# Mutating a minibinder against a cyclic nucleotide-binding domain

The starting design is a 69-residue minibinder that lays two helices against a helical surface of its target, a cyclic nucleotide-binding domain-containing protein from Nitrospirota. Nothing here is measured: all structures and effects on binding are a model's predictions.

Target sequence: MGIIDEIKIFYDLGENEKETVNRLLQVRDFKPGEVIYGEGESGESALDIIVKGKVKINRVTIEGEQLQMATLRAGEKFGIMSFLDGSRHNASVVAEEETRLLILKKSDFDNLIQTNPVIGVKILRNIAVGLAKLVKDLNAQHMDLMHMMFRKSK

Starting binder: MEKEKEVIDALFDAFSDLVDEFEKTDDPEIVRRFRPMIRIFFRAFKDVAKHGGGVPEDWKEFERIFEKF

The two are predicted to dock like this:
Amino acid sequence: MGIIDEIKIFYDLGENEKETVNRLLQVRDFKPGEVIYGEGESGESALDIIVKGKVKINRVTIEGEQLQMATLRAGEKFGIMSFLDGSRHNASVVAEEETRLLILKKSDFDNLIQTNPVIGVKILRNIAVGLAKLVKDLNAQHMDLMHMMFRKSK
Amino acid sequence: MEKEKEVIDALFDAFSDLVDEFEKTDDPEIVRRFRPMIRIFFRAFKDVAKHGGGVPEDWKEFERIFEKF
């Protein structure tokens, strides 16, 4: 039960609400190099939360090249688009070291919204806060790269 | 009902912050990547708000902002 207390998207849930979510969470362990899922894979959509370890997210370009999109560590999450709308995975995810995930299936979350919408809304709010921060960080990174390019050119 | 309204208002505030950060970007890759996610999130929010006792009055203002996407 203590691990859920440190997960940002659950931080403001009450004790009974955390127990409800905890009963829905699955735990999966992955060895280094193990594929968590592949691009286009039709497995059940889920929100994946890293509690230990590190994953690499990659896409295959139109030319067939593998493009690394991100490396994510403990405390971070992935699969948000598929979790929200049920779409197929648009990237592959591979464990880069011993990795433990907490997994919230979309089907369980959709049912949770119907039976306890307050919990669902809190989780959605916390996802939105995280996405806003991610966009802000990406915008800052883009500006830094532009500054570096201009300094090199001048 | 009152509890649900409070959390729906907090969700609205968080989503508004996301839209504000998105509107600041001039990076076309961020726009392409996040616009579909914002649309999906808005649809999910709209569905939850309806279950919370109807669409609030300020929802129409929110929809006008969303039409930019």

The binder's first helix sets Val7, Ile8, Leu11, Leu18 and Glu21 along the target from Val121 to Lys136. Its second contributes hydrophobic Ile30, Phe34, Met37, Ile40, Phe41 and Val48. In the loop between them, Thr25 and Asp27 hydrogen-bond to target Asn139 and His142, respectively.

Each round makes one binder mutation in the baseline, the best design so far.

## Round 1: Glu21→Asn

Q: What does Glu21→Asn do in the first helix?

A: Computed binding goes down sharply. Glu21 lies against target Val135 and Lys136 and makes a backbone hydrogen bond to Asn139. Shorter asparagine may not reach as well, but the mutant yields no reliable structure to confirm this.

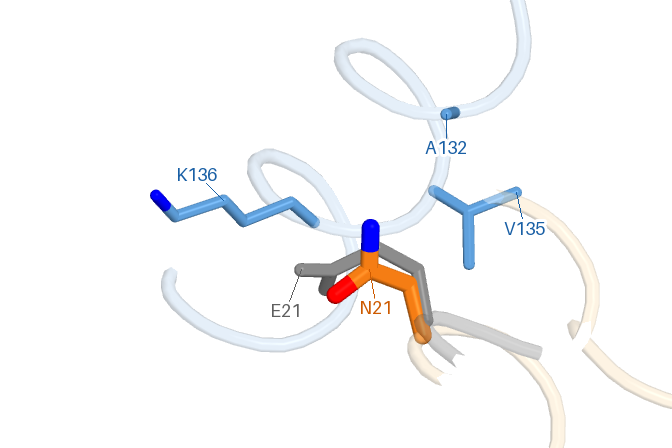
Glu21→Asn, with the old side chain gray, the new one orange, and target Ala132, Val135 and Lys136 blue. In every panel, a dashed line is a polar contact in that particular model; only those that persist from model to model count as bonds in the text.

## Round 2: Ile8→Val

Q: How does Ile8→Val fare in the same helix?

A: It scores below the baseline. Ile8 touches target Val121, and removing a carbon plausibly loosens that contact, although the mutant's placement is uncertain.

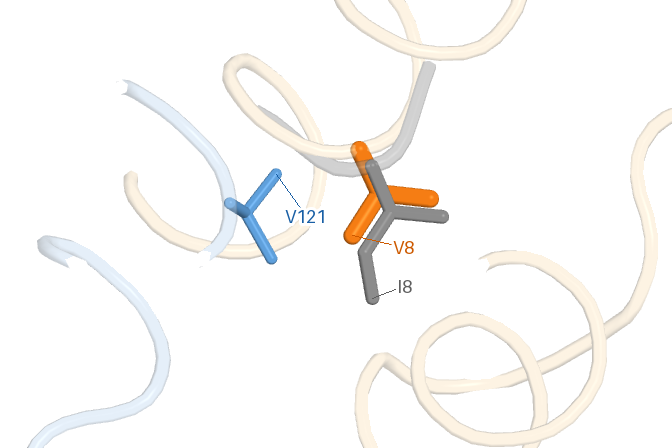
Ile8→Val beside target Val121.

## Round 3: Phe34→Tyr

Q: What follows from Phe34→Tyr in the second helix?

A: Predicted affinity falls. Phe34 sits among target Leu134, Val135 and Leu138, a nonpolar patch that may not suit a hydroxyl. The model cannot place this mutant with confidence.

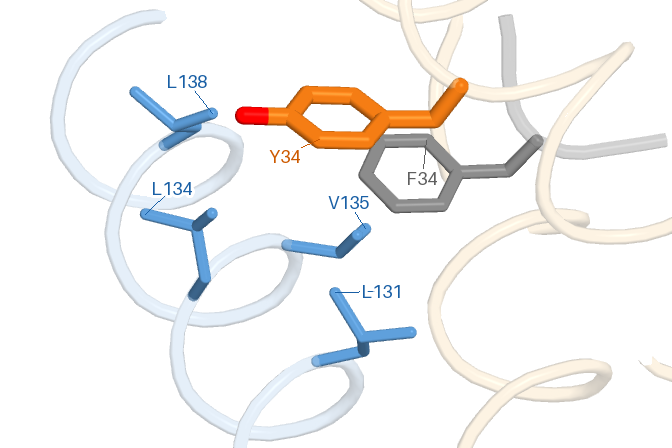
Phe34→Tyr with target Leu131, Leu134, Val135 and Leu138.

## Round 4: Ala14→Ile

Q: What is the effect of Ala14→Ile in the first helix?

A: The modelled interface deteriorates badly. Ala14 only grazes target Arg125, Ala128 and Val129. No dependable arrangement emerges with isoleucine, perhaps because the gap is too narrow for a branched side chain.

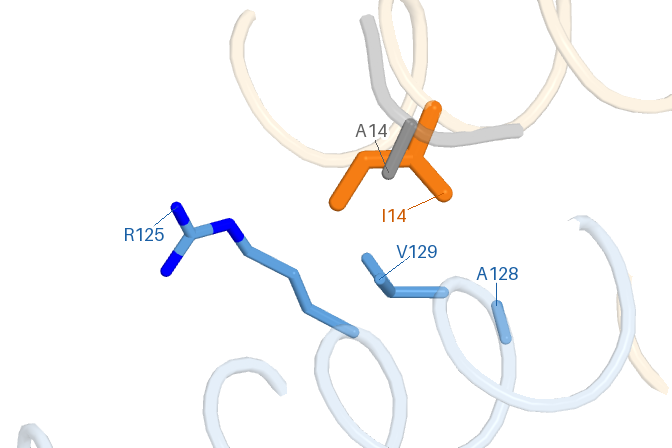
Ala14→Ile opposite target Arg125, Ala128 and Val129.

## Round 5: Val48→Ala

Q: How does the second helix take Val48→Ala?

A: The modelled interaction gets weaker. Val48 meets target Ile113 and Val121, and alanine probably gives up some of that hydrophobic contact, though how the mutant sits is unresolved.

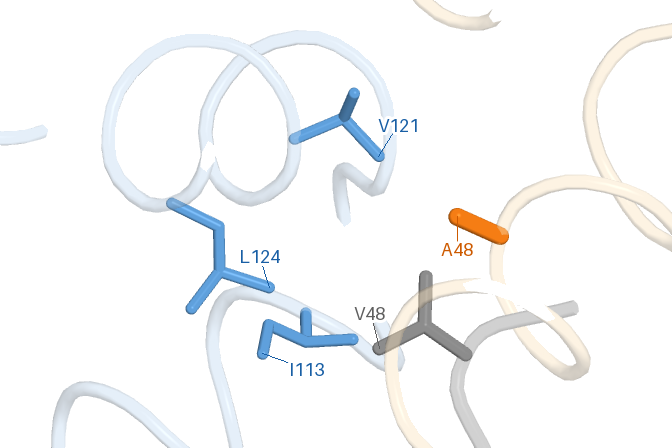
Val48→Ala near target Ile113, Val121 and Leu124.

## Round 6: Leu18→Phe

Q: What does Leu18→Phe do in the first helix?

A: Predicted affinity rises sharply, and this becomes the baseline. Phenylalanine keeps leucine's contacts with target Leu131 and Ala132 and adds Val135, suggesting that the ring covers more nonpolar surface.

Elsewhere, binder Glu21 gains contact with target Ala132, binder Arg32 is no longer near the like-charged target Arg59, and binder His51 loses its hydrogen bond to target Gln114.

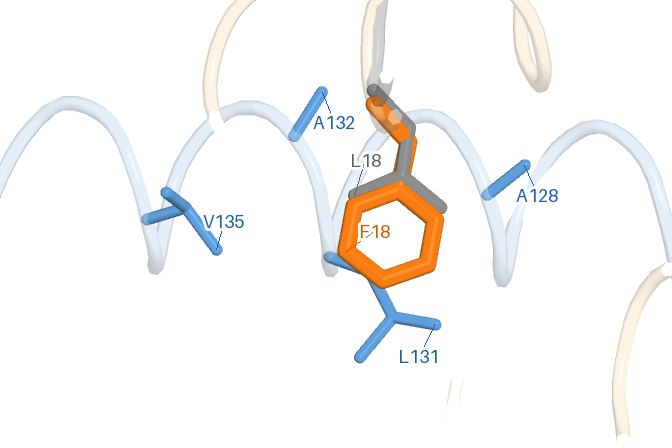
Leu18→Phe with target Ala128, Leu131, Ala132 and Val135.

## Round 7: Leu11→Ile

Q: With Phe18 in place, how does Leu11→Ile fare in the same helix?

A: It scores far below the baseline. Leu11 nestles against target Val121, Leu124 and Arg125. Isoleucine is the same size but branches nearer the backbone, so shape is the likely problem; its own contacts cannot be reliably assigned.

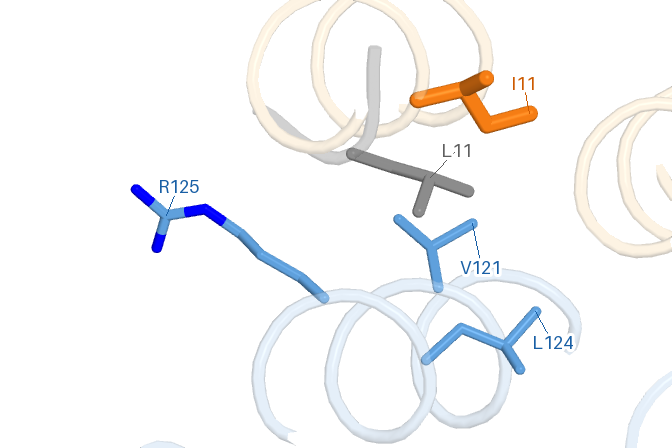
Leu11→Ile beside target Val121, Leu124 and Arg125.

## Round 8: Asp27→Leu

Q: What happens with Asp27→Leu in the connecting loop?

A: Computed binding goes down steeply. Asp27 rests against target His142, while the mutant has no convincing docked position. A small polar residue may suit both the histidine and the loop's shape better than leucine does.

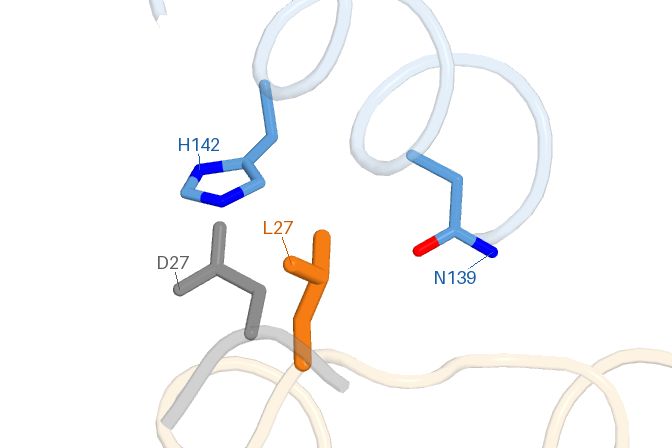
Asp27→Leu near target Asn139 and His142.

## Round 9: Val48→Leu

Q: What comes of Val48→Leu in the second helix?

A: The modelled interface deteriorates. In this baseline valine touches target Ile113, Val121 and Leu124, whereas leucine keeps only Val121. Since alanine also scores lower, the site appears to prefer valine's size and shape.

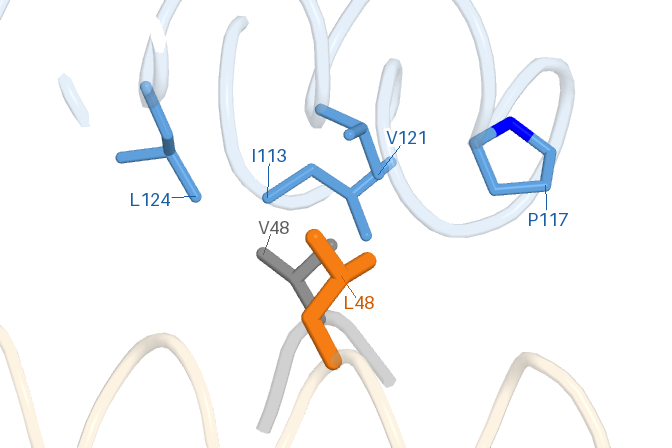
Val48→Leu with target Ile113, Pro117, Val121 and Leu124.

## Round 10: Gly52→Ile

Q: How does Gly52→Ile fare, one turn further along?

A: Computed binding goes up, and the mutation joins the baseline. Glycine only brushes target Pro117; isoleucine settles against both Pro117 and Val121, apparently filling unused space. Binder Met37 also gains contact with target Ile80, and binder His51 with target Ile113 and Pro117.

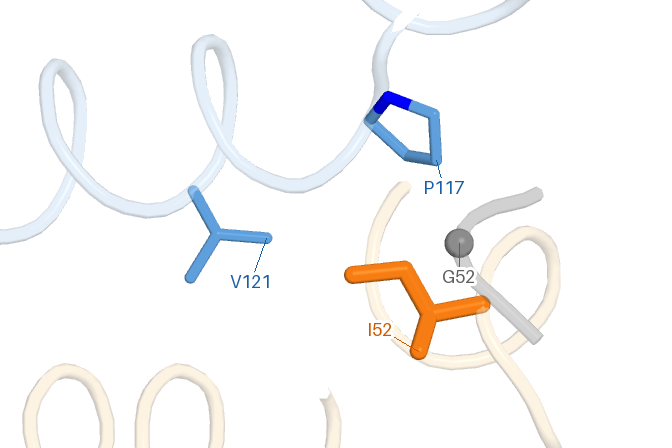
Gly52→Ile beside target Pro117 and Val121.

## Round 11: Met37→Ala

Q: With Phe18 and Ile52 carried forward, what does Met37→Ala do?

A: Predicted affinity falls. Methionine reaches from the second helix to target Ile80, Met81 and Leu131. Alanine retains only Met81, so lost hydrophobic contact is the likely cause.

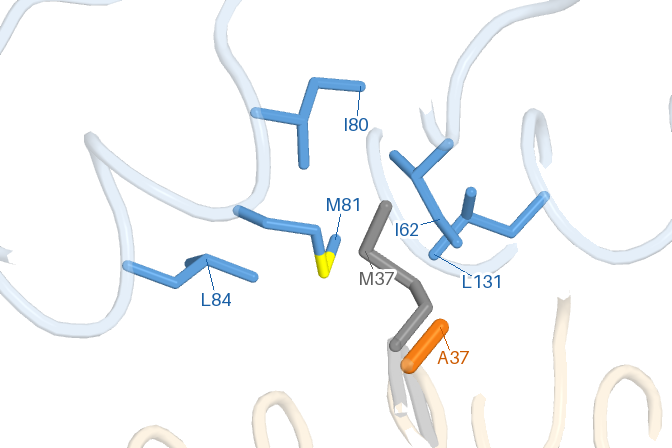
Met37→Ala with target Ile62, Ile80, Met81, Leu84 and Leu131.

## Round 12: Ala10→Val

Q: How does the first helix take Ala10→Val?

A: The modelled interaction gets weaker. Valine turns a marginal contact with target Arg125 into a fuller one, and binder Asp26 gains a hydrogen bond to target His142. However, binder Met37 loses target Ile80 and binder His51 loses target Pro117, which may outweigh those gains.

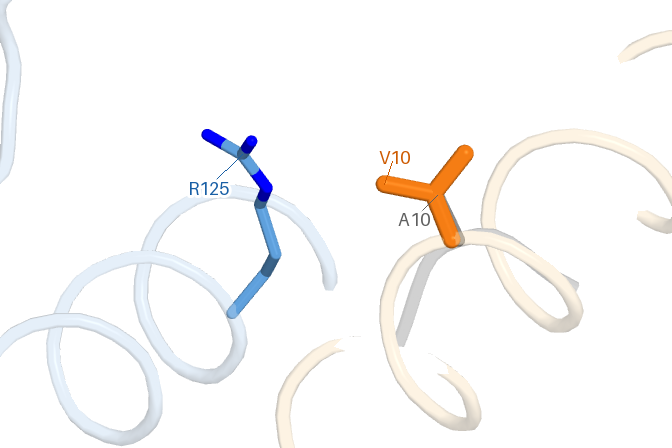
Ala10→Val beside target Arg125.

## Round 13: His51→Lys

Q: What follows from His51→Lys in the second helix?

A: Predicted affinity holds about steady, and His51 stays. Histidine touches target Ile113, Gln114 and Pro117, lysine only Ile113, while binder Asp26 gains a hydrogen bond to target His142. The changes may offset each other or matter little.

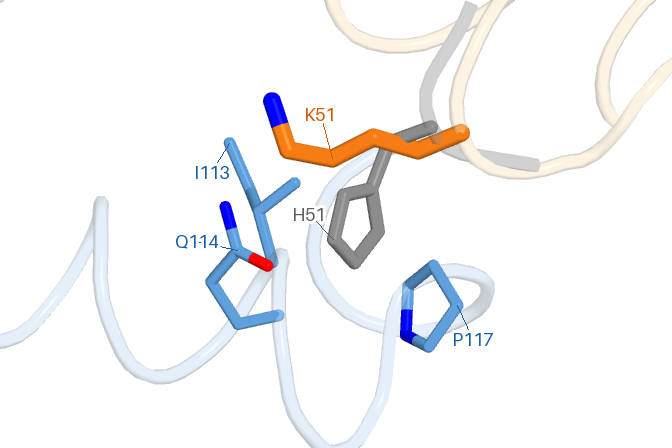
His51→Lys with target Ile113, Gln114 and Pro117.

## Round 14: Glu29→Asp

Q: What does Glu29→Asp do early in the second helix?

A: It scores about level with the baseline and is not kept. Neither acid makes a lasting target contact, which probably explains the result, although binder His51 loses touch with target Pro117.

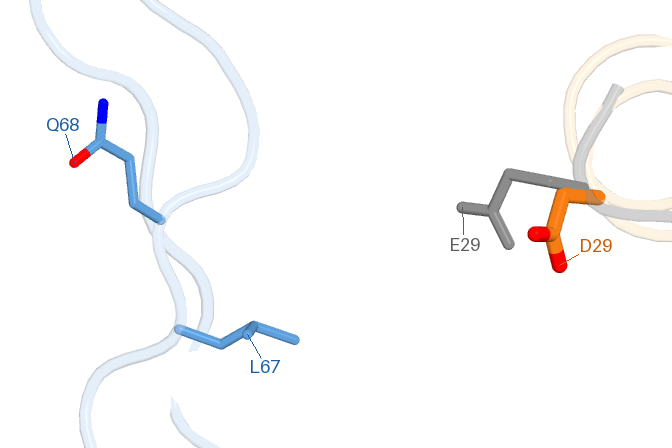
Glu29→Asp with target Leu67 and Gln68.

## Round 15: Ile30→Val

Q: How does the neighbouring mutation Ile30→Val fare?

A: Computed binding is essentially unchanged, so Ile30 remains. Valine keeps the contact with target Leu138 but drops Asn139, and binder Asp27 loses its hydrogen bond to target His142. Neither lost contact seems decisive.

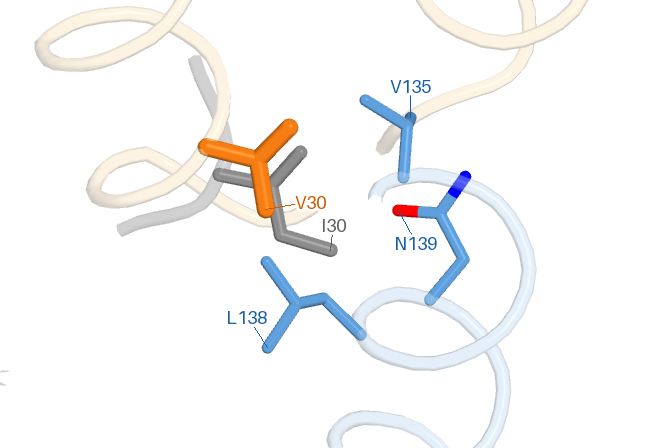
Ile30→Val near target Val135, Leu138 and Asn139.

## Round 16: Glu29→Ser

Q: What happens when Glu29→Ser removes a charge?

A: The modelled interaction stays much the same, and the baseline stands. Serine, like glutamate, has no steady target partner, suggesting that charge matters little here. Binder His51 again loses target Pro117.

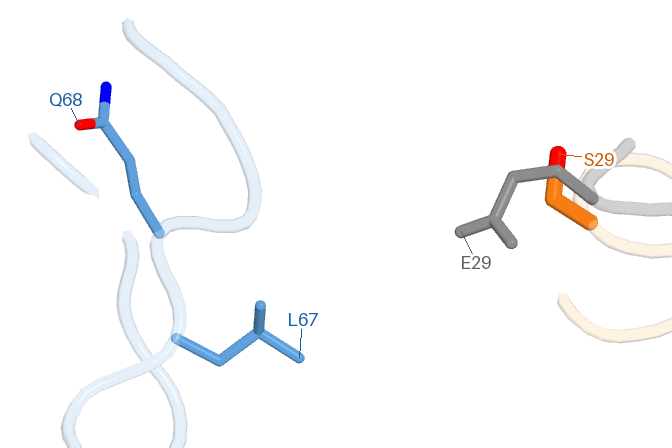
Glu29→Ser with target Leu67 and Gln68.

## Round 17: Phe34→Tyr

Q: What does Phe34→Tyr do alongside Phe18 and Ile52?

A: Computed binding goes down, as in round 3. Both rings touch target Leu134, Val135 and Leu138, so the contacts alone do not explain the drop. The cost of burying a hydroxyl among nonpolar residues is one possibility.

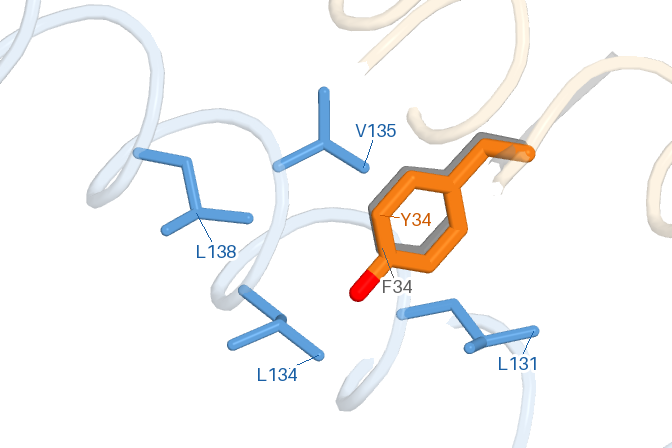
Phe34→Tyr beside target Leu131, Leu134, Val135 and Leu138.

## Round 18: Ala44→Met

Q: What comes of Ala44→Met in the second helix?

A: It scores below the baseline. Methionine engages target Leu84 and Leu124, which alanine scarcely reaches, but binder Met37 loses target Ile80 and binder Val48 loses target Leu124. The added bulk may displace its neighbours.

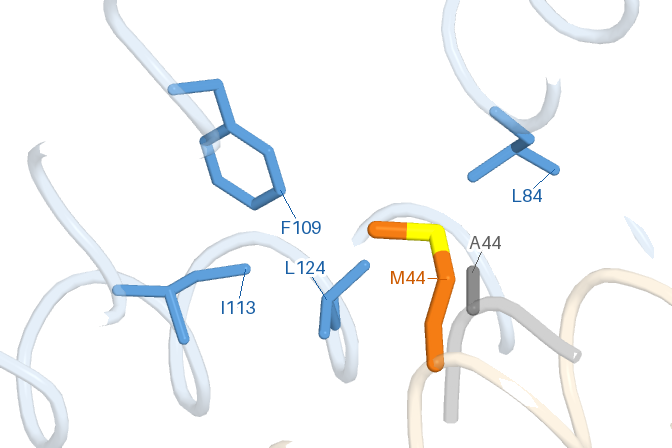
Ala44→Met with target Leu84, Phe109, Ile113 and Leu124.

## The design with Leu18→Phe and Gly52→Ile

The best design overall carries Leu18→Phe and Gly52→Ile. Its predicted affinity is far above that of the start, and its interface is modelled with confidence.

Final binder: MEKEKEVIDALFDAFSDFVDEFEKTDDPEIVRRFRPMIRIFFRAFKDVAKHIGGVPEDWKEFERIFEKF

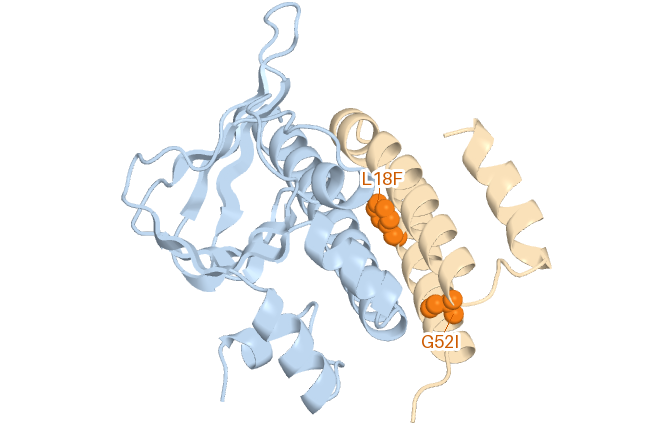
The whole final complex, with the target pale blue, the binder pale orange, and binder Phe18 and Ile52 as orange spheres.

## What this target wants from a binder

The predictions favor a closely fitted hydrophobic face. On the binder's first helix, that means isoleucine at 8 and leucine at 11 against the target's Val121 region, and phenylalanine at 18 over target Leu131, Ala132 and Val135.

On the second helix, they favor phenylalanine at 34, a long nonpolar side chain such as methionine at 37, valine at 48, and isoleucine at 52 to cover target Pro117 and Val121. Binder Val7, Ile40 and Phe41 also line the interface but are untested.

Near target Lys136 and His142, the predictions favor keeping binder Glu21 and Asp27, though each is compared with only one alternative. Binder positions 29, 30 and 51 tolerate the mutations tried.

They disfavor extra bulk at binder alanines 10, 14 and 44, shifted branching at 11, a hydroxyl at 34, trimming at 8, 21 or 37, and resizing at 48. Larger side chains appear to help where they reach open nonpolar surface without costing their neighbours' hydrophobic contacts.